The target, a bacterial peptidase A2 domain-containing protein: MSHRFDLQERLIIVPVRLFGPAGDTIVRFALDTGASRTLVNTEVMVLLGYDLAMASDRIEVTTGSGIEFCVRLPVECLESVGRALERFPVLCHTLPPSAQIDGLLGLDFFRGCYLGIDLRNGEITVTP

The starting binder, a nanobody: EVQLVESGGGLVQAGGSLRLSCVASGIDLEDRLTAWYRQPPGNERDWVATIYGSRRVYADSVKGRFTVSRDNAKNTLYLQMNSLEPEDTATYYCWDYKRDIWGQGTLVTVSS

In silico complex, binder last:
Amino acid sequence: MSHRFDLQERLIIVPVRLFGPAGDTIVRFALDTGASRTLVNTEVMVLLGYDLAMASDRIEVTTGSGIEFCVRLPVECLESVGRALERFPVLCHTLPPSAQIDGLLGLDFFRGCYLGIDLRNGEITVTP
Amino acid sequence: EVQLVESGGGLVQAGGSLRLSCVASGIDLEDRLTAWYRQPPGNERDWVATIYGSRRVYADSVKGRFTVSRDNAKNTLYLQMNSLEPEDTATYYCWDYKRDIWGQGTLVTVSS
Repeated sequence: MSHRFDLQERLIIVPVRLFGPAGDTIVRFALDTGASRTLVNTEVMVLLGYDLAMASDRIEVTTGSGIEFCVRLPVECLESVGRALERFPVLCHTLPPSAQIDGLLGLDFFRGCYLGIDLRNGEITVTP
Repeated sequence: EVQLVESGGGLVQAGGSLRLSCVASGIDLEDRLTAWYRQPPGNERDWVATIYGSRRVYADSVKGRFTVSRDNAKNTLYLQMNSLEPEDTATYYCWDYKRDIWGQGTLVTVSS
């Protein structure tokens, strides 16, 4: 299945539909084959009604200034590029406003698929 | 040491207003996701409001009545509570996402 992306963007931007307790939204993700895990901007997760303080799964990240955490939680559904995954774990990470993206679509989303990226024609092919 | 310290709670009549403060030390609140939660007597903690960058998000039960804000120079998070109702009676906590740390809470009692 083939999906087009805008060749004028500096990143490969794909629409992602995310579902949560407060509804659903379509947001901008960068397709990032260098990311092992799919990451969603924490603000989007809050807007979808996820309660981050009460989440039970936190990943400890040691920084130069101490120990910090990143929440991991299953979104109800994540849809992109003709593929829909239910109860799909994502990392909730704060992103700077200047990033102009709402998340990274990582290798975990594509696990078990052929992923073709045509940078000449602006096309993404995903085959199970 | 990282600390969040709430203040400003108290007894207020229904229809009244209060402003809660949460002073942070050991972290800089600018550009952090921080939130207010409340725990009514005998109940679980409920989300109230979140601030991150320029975005402010509110629980439906407080929309239009509560406003969250931040003063970066004072490293302080505020919750302005207007048109208070007895159902707003709770201990109010501030919370920082990245450190997963809570303040000790400040009690708000709204009398009818």

The site combined a helical patch (target Thr42, Glu43, Val46, Leu47 and Leu52 to Met54), a strand surface (Arg58, Ile67 to Val71, Cys92 and His93) and neighbouring loops, including Thr94 to Pro97. The nanobody's CDR2 and framework faced mainly the helices, while CDR3 reached across to the strands.

Residues are numbered sequentially along each chain, not by an antibody scheme. All structures and outcomes were computed, and none was tested experimentally. Every swap was made in the binder, on the best design so far, called the template.

## Round 1: position 100

D100P replaced a CDR3 aspartate that formed a salt bridge with target Arg58 and lay against Phe69. The predicted effect was strongly negative, and no reliable binding pose emerged. Proline removes both the polar side chain and the backbone NH, and may have distorted the loop.

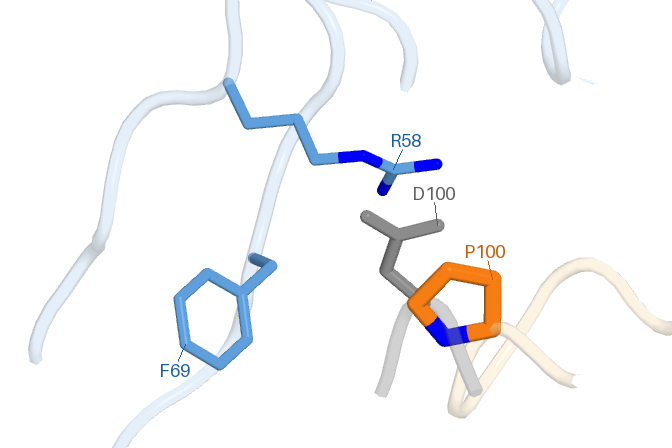
D100P beside target Arg58 and Phe69, with the old side chain gray, the new one orange and the target's residues blue. Throughout, dashed lines are the polar contacts of just the one model drawn; the text goes by what most predictions agree on, which may be fewer bonds.

## Round 2: positions 33 and 95

L33F enlarged a CDR1 residue touching target Thr42, while W95D replaced a CDR3 tryptophan resting on target Leu52 and Ala53. The variant ranked far lower and could not be placed with confidence. A carboxylate on that nonpolar patch was probably costly, but the phenylalanine may also have crowded the interface.

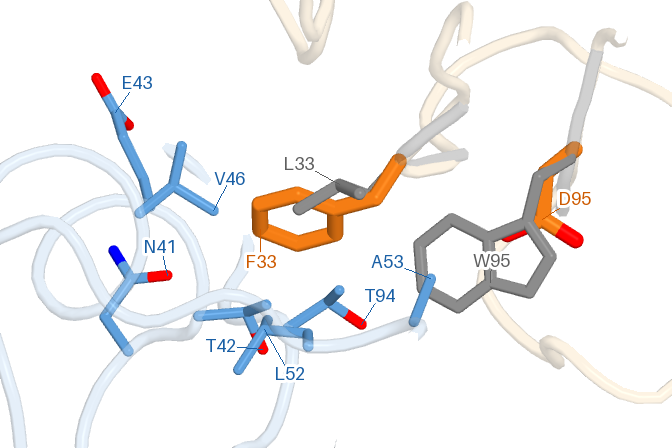
L33F and W95D laid onto the template's pose, near target Thr42, Leu52 and Ala53.

## Round 3: positions 52 and 99

Y52W changed a CDR2 tyrosine that touched target Glu43 and Thr94 and hydrogen-bonded to the Leu95 backbone. R99M removed a CDR3 arginine bonded to the backbone of target Ser65 and Ile67. The ranking hardly moved, so the template stayed.

The tryptophan hydrogen-bonded to target Glu43 and covered Val46 and Leu47, whereas the methionine only grazed the target. A gain and a loss may have cancelled.

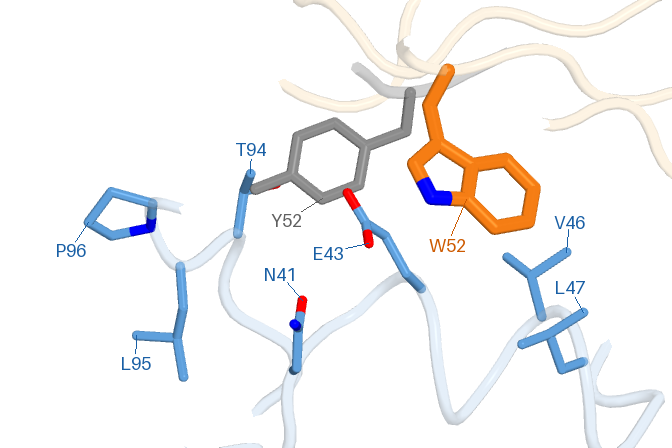
Y52W among target Glu43, Val46, Leu47 and Leu95.

## Round 4: position 97

Y97F took the hydroxyl off a CDR3 tyrosine that nestled among target Thr42, Leu52, Val71, Cys92 and Thr94 and hydrogen-bonded to the backbone of Val71 and Cys92. The modelled interface deteriorated, leaving the pose uncertain. Since the ring remained, the hydroxyl's backbone bonds were the likely loss.

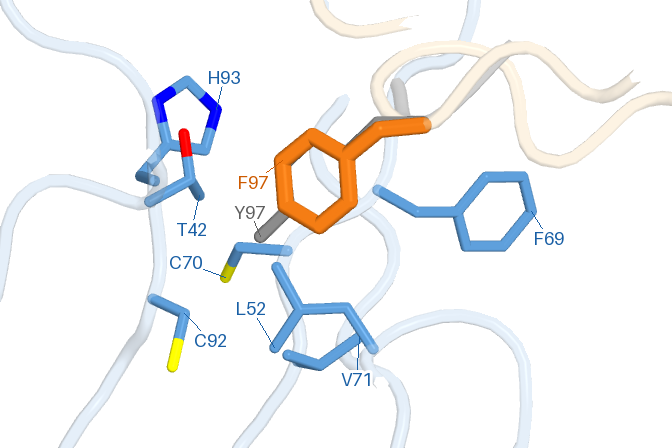
Y97F near target Thr42, Leu52, Val71 and Cys92.

## Round 5: positions 99 and 100

R99K and D100N altered the arginine bonded to the target's Ser65 and Ile67 backbone and the aspartate paired with target Arg58. This design ranked higher and became the template.

Lys99 kept the backbone bonds and added contact with target Glu68. Asn100 hydrogen-bonded to target Arg58 and still lay on Phe69. The salt bridge was evidently dispensable, although neither swap could be credited alone.

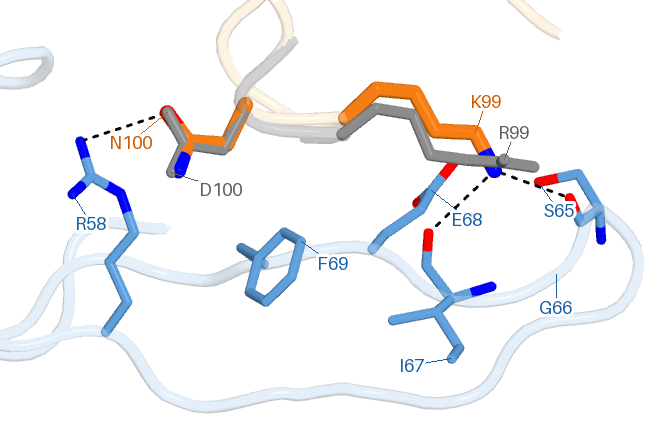
R99K and D100N alongside target Arg58, Ser65, Ile67, Glu68 and Phe69.

## Round 6: position 99

K99Q put a neutral amide in place of the lysine that met the target's Ser65 and Ile67 backbone and touched Glu68. The design fell far below the template, with no dependable pose. A long, positive side chain probably suited the backbone carbonyls and nearby acid better than the shorter glutamine.

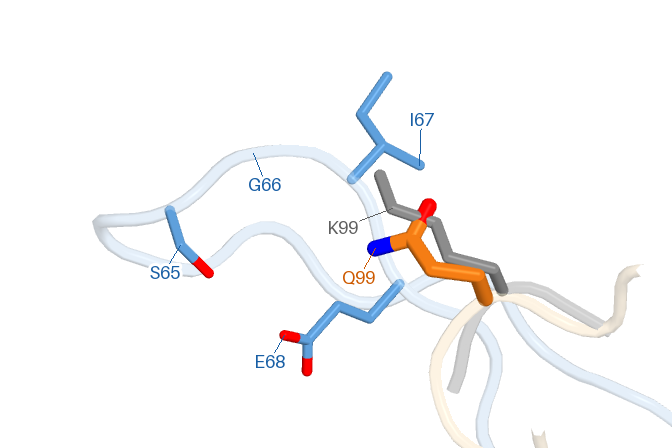
K99Q next to target Ser65, Gly66, Ile67 and Glu68.

## Round 7: positions 52 and 57

Y52F removed the hydroxyl from the tyrosine that touched target Glu43 and bonded to the Leu95 backbone. V57M lengthened a CDR2 residue on target Val46 and Leu47. The predicted effect was roughly neutral, and neither swap was kept.

Phe52 lost the hydrogen bond but touched target Glu43 and Thr94, while Met57 extended to Glu43. Added packing may have offset the losses, which included binder Tyr37's bond to the target's Ala53 backbone.

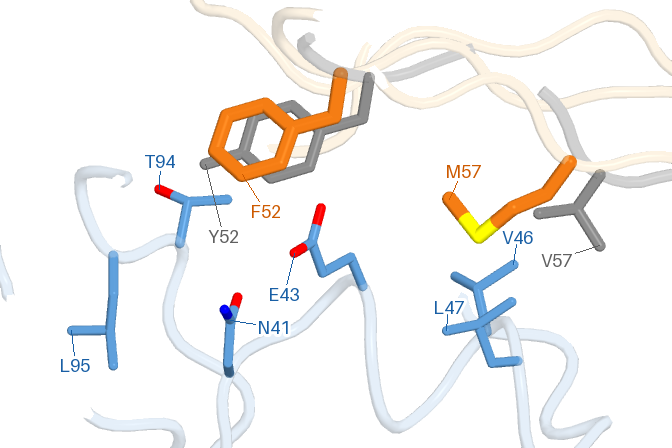
Y52F and V57M near target Glu43, Val46, Leu47 and Thr94.

## Round 8: position 52

Y52W returned on its own, again replacing the tyrosine against target Glu43 and the Leu95 backbone. The modelled interface improved, and the swap was carried forward.

The indole hydrogen-bonded to target Glu43 and spread over Val46 and Leu47, taking over some packing from binder Arg55 and Val57. A broad ring with a donor seemed to suit this partly acidic, partly nonpolar helix. R99M may therefore have masked a benefit in round 3, though the templates differed.

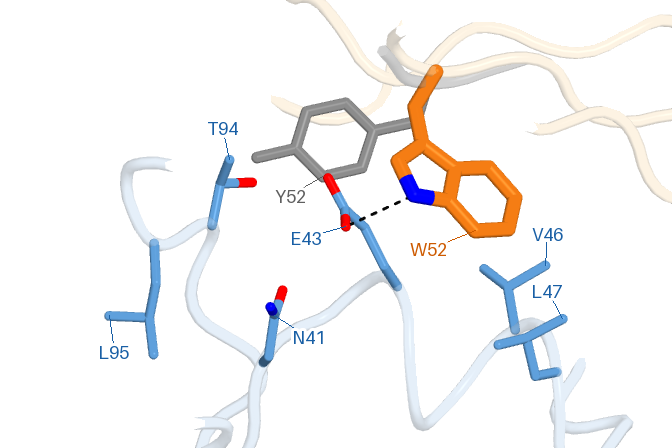
Y52W against target Glu43, Val46 and Leu47.

## Round 9: positions 52 and 98

W52V shrank the tryptophan covering target Glu43, Val46 and Leu47. K98Q replaced a CDR3 lysine that touched target Glu68 and Thr94 and formed a backbone-to-backbone hydrogen bond with Phe69. The pair ranked higher, and both entered the template.

Val52 touched only target Glu43, and binder Arg55 regained its packing on the helix. Gln98 kept the backbone pairing and hydrogen-bonded to target Glu68, which also gained a salt bridge from binder Arg32. The benefit may have come from this rearrangement, but the swaps were not separated.

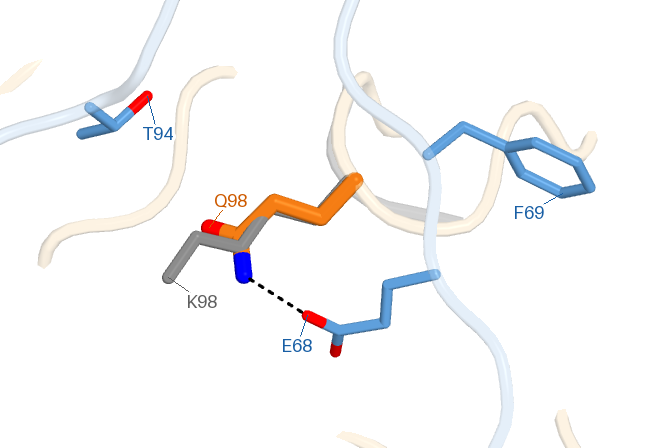
K98Q beside target Glu68, Phe69 and Thr94.

## Round 10: position 55

R55H exchanged a CDR2 arginine that formed a salt bridge with target Glu43 and lay on Leu47. The result ranked about level with the template, which was retained. Histidine touched the same residues and hydrogen-bonded to Glu43, apparently an adequate substitute for the ion pair.

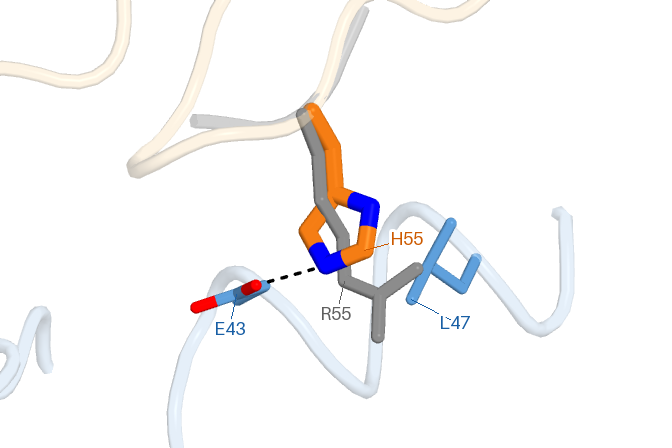
R55H with target Glu43 and Leu47.

## Round 11: positions 55 and 99

R55K changed the same arginine on target Glu43 and Leu47, and K99A truncated the lysine bonded to the target's Ser65 and Ile67 backbone. The predicted effect was negative.

Lys55 kept the packing but made no salt bridge, and Ala99 merely brushed target Phe69. Binder Arg32 also lost its pairing with target Glu68. Any of these missing polar contacts could have contributed.

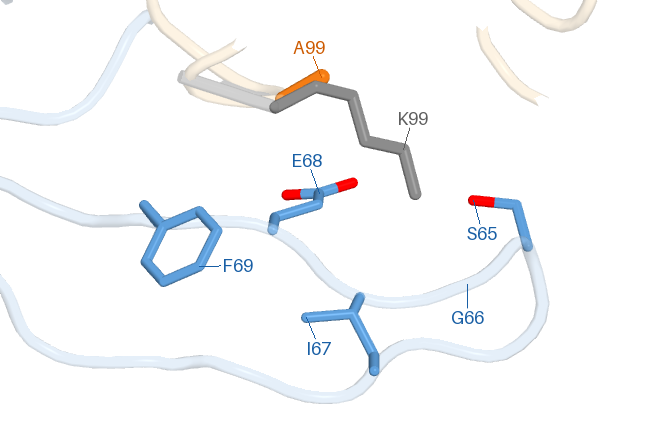
K99A near target Ser65, Ile67, Glu68 and Phe69.

## Round 12: positions 52 and 100

V52I enlarged the valine on target Glu43, while N100S shortened the asparagine resting on target Arg58 and Phe69. The variant ranked lower.

Ile52 found no new partner. Ser100 hydrogen-bonded to target Arg58 but no longer packed against it, and binder Leu33 lost touch with target Thr42. Reduced packing may have outweighed the added bond.

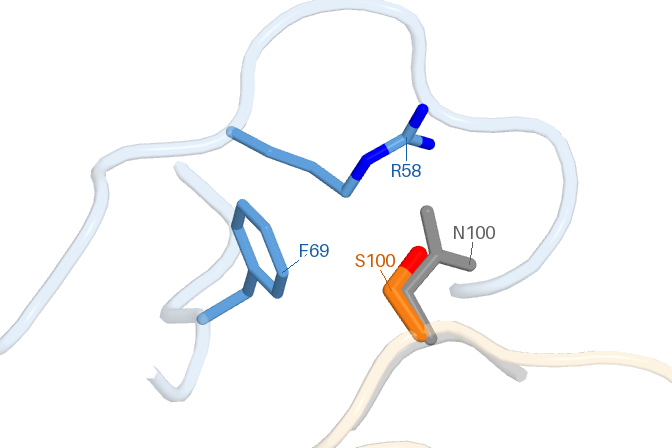
N100S beside target Arg58 and Phe69.

## Round 13: positions 31 and 95

D31S changed a CDR1 aspartate that only skimmed target Thr94 and Pro97, and W95V cut down the tryptophan on target Leu52 and Ala53. The modelled interface deteriorated sharply, and no trustworthy pose remained. Together with round 2, this suggested a need for a large nonpolar side chain at binder position 95, although neither round changed it alone.

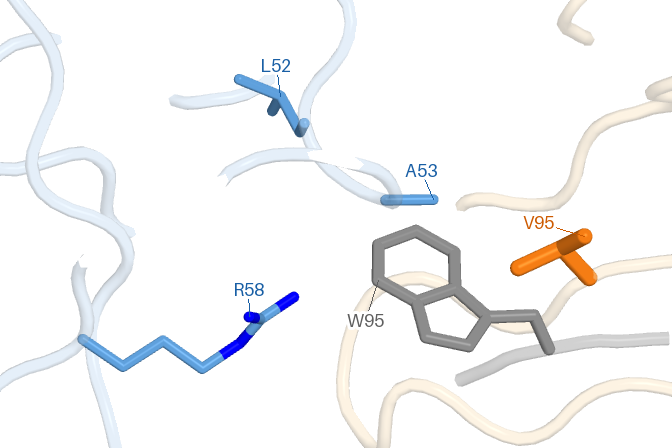
W95V near target Leu52, Ala53 and Arg58.

## Round 14: positions 31 and 97

D31S, at the aspartate near target Thr94 and Pro97, was combined with Y97F, at the tyrosine bonded to the target's Val71 and Cys92 backbone. The combination ranked far lower.

Ser31 made no stable contact. Phe97 still sat among target Thr42, Leu52, Cys70 and Val71, but without the backbone bonds. This agreed with round 4, though the serine may have added to the cost.

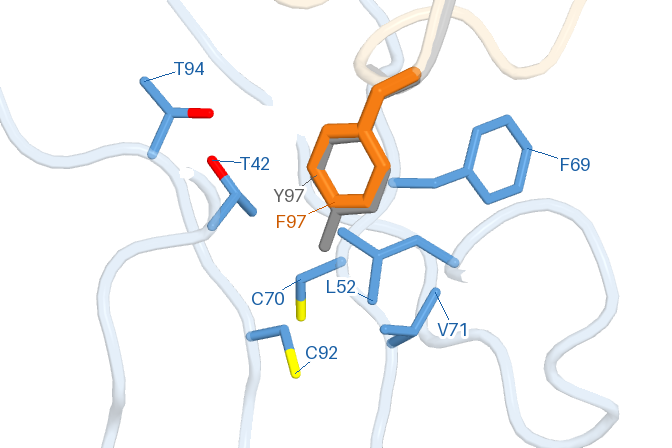
Y97F among target Thr42, Leu52, Cys70, Val71 and Cys92.

## Round 15: positions 31 and 55

D31L made the residue beside target Thr94 and Pro97 nonpolar, and R55Y replaced the arginine paired with target Glu43. A large negative effect was predicted.

Leu31 scarcely reached target Thr94. Tyr55 lay on target Glu43 and Leu47 without the polar bond to the acid that arginine and histidine had supplied. That loss was a plausible cause, but the leucine's share was unknown.

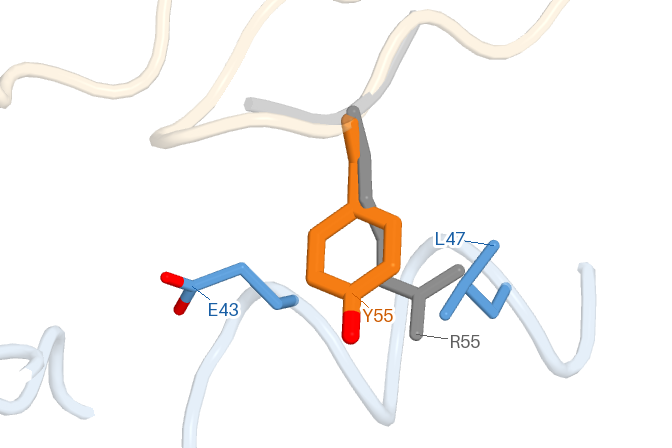
R55Y with target Glu43 and Leu47.

## Round 16: position 32

R32F replaced the CDR1 arginine that formed a salt bridge with target Glu68. The design ranked far lower. The phenylalanine settled on target Thr94 instead, and this nonpolar contact apparently could not make up for the lost charge pair.

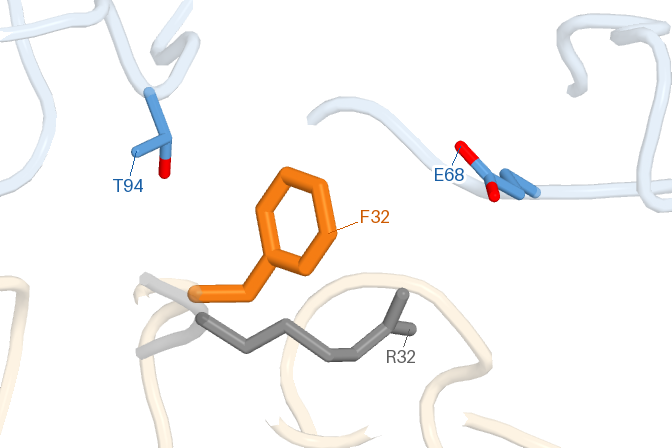
R32F near target Glu68 and Thr94.

## Round 17: positions 31 and 97

D31E lengthened the acid at the edge of target Thr94 and Pro97, while Y97F again altered the tyrosine bonded to the target's Val71 and Cys92 backbone. The modelled interface deteriorated greatly.

Glu31 remained peripheral, Phe97 packed without hydrogen bonds, and binder Arg32's salt bridge to target Glu68 disappeared. The missing polar contacts offered a likely explanation. Binder Asp31's own role stayed unclear, as it was never swapped alone.

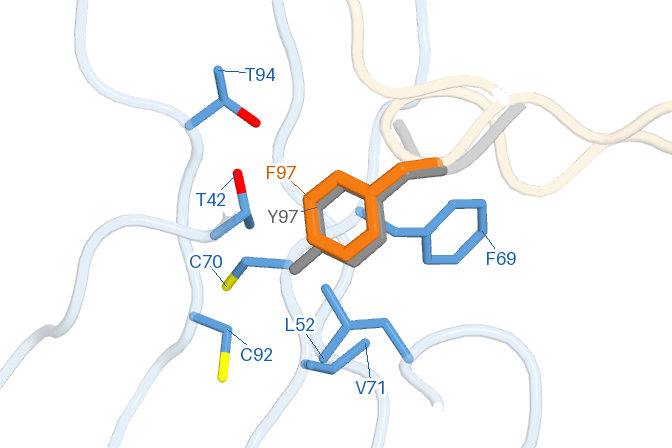
Y97F near target Thr42, Leu52, Val71 and Cys92.

## Round 18: positions 32 and 50

R32H changed the arginine paired with target Glu68, and T50L enlarged a CDR2 threonine on target Val46. The predicted effect was heavily negative.

His32 hardly reached target Glu68, and binder Gln98 shifted its hydrogen bond from Glu68 to target Thr94. Leu50 still touched target Val46, while binder Val57 moved off it. Disengagement from Glu68 fitted round 16, though the leucine could not be ruled out.

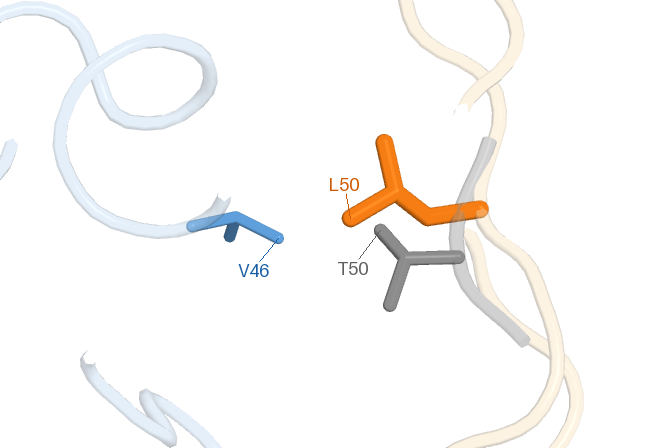
T50L against target Val46.

## Round 19: position 53

G53N added a side chain at a CDR2 glycine that had no stable target contact. The variant ranked higher and became the template.

Asn53 hydrogen-bonded to the target's Leu95 backbone and lay against Pro97. A small amide probably suited this loop edge, and it restored a bond to the residue that binder Tyr52 had once held.

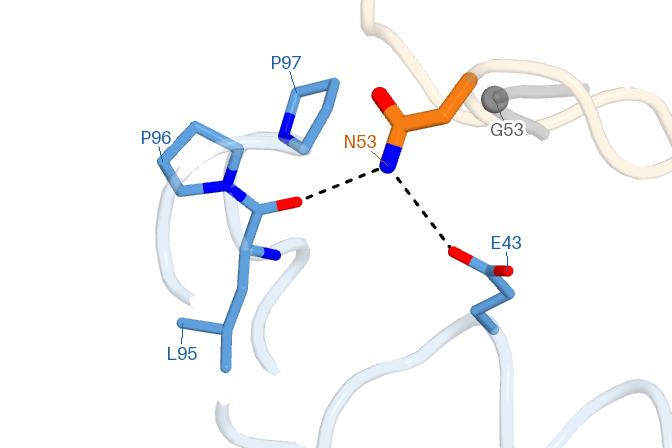
G53N beside target Leu95, Pro96 and Pro97.

## What the target wants

The best design overall came from round 19: EVQLVESGGGLVQAGGSLRLSCVASGIDLEDRLTAWYRQPPGNERDWVATIVNSRRVYADSVKGRFTVSRDNAKNTLYLQMNSLEPEDTATYYCWDYQKNIWGQGTLVTVSS

It carried Y52V, G53N, K98Q, R99K and D100N, ranked far above the start and had a confidently predicted interface.

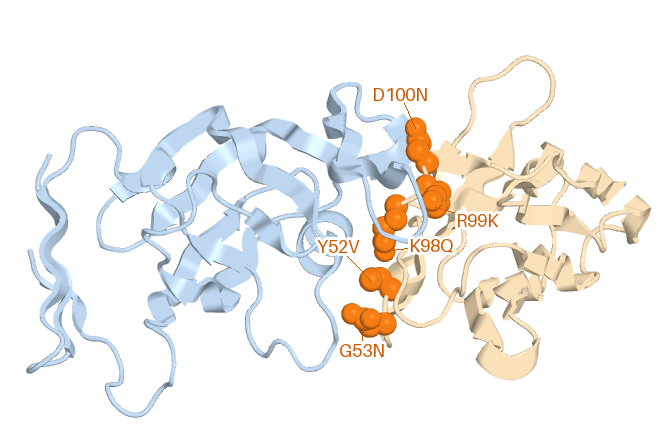
The final complex, with the target pale blue, the binder pale orange and side chains that differ from the start as orange spheres.

The predictions favored a binder that satisfied the target's exposed backbone. That meant tyrosine at position 97 for target Val71 and Cys92, a long positive side chain at 99 for Ser65 and Ile67, and asparagine at 53 for Leu95. Binder Gln98 added backbone pairing with target Phe69.

They also favored polar partners for the target's glutamates: binder Arg32 and Gln98 for Glu68, and arginine or histidine at 55 for Glu43. Position 100 did not need an acid, with asparagine fitting against target Arg58 and Phe69. Position 52 accepted several shapes, from valine to tryptophan.

On the target's Leu52 to Met54 patch, the favored designs kept binder Trp95, together with the untested framework residues Tyr37 and Trp102. The clearest swaps to avoid, each predicted to be harmful alone, were R32F, Y97F, K99Q and D100P. Shrinking binder Trp95 or replacing Asp31 also looked risky, although that evidence came only from paired swaps.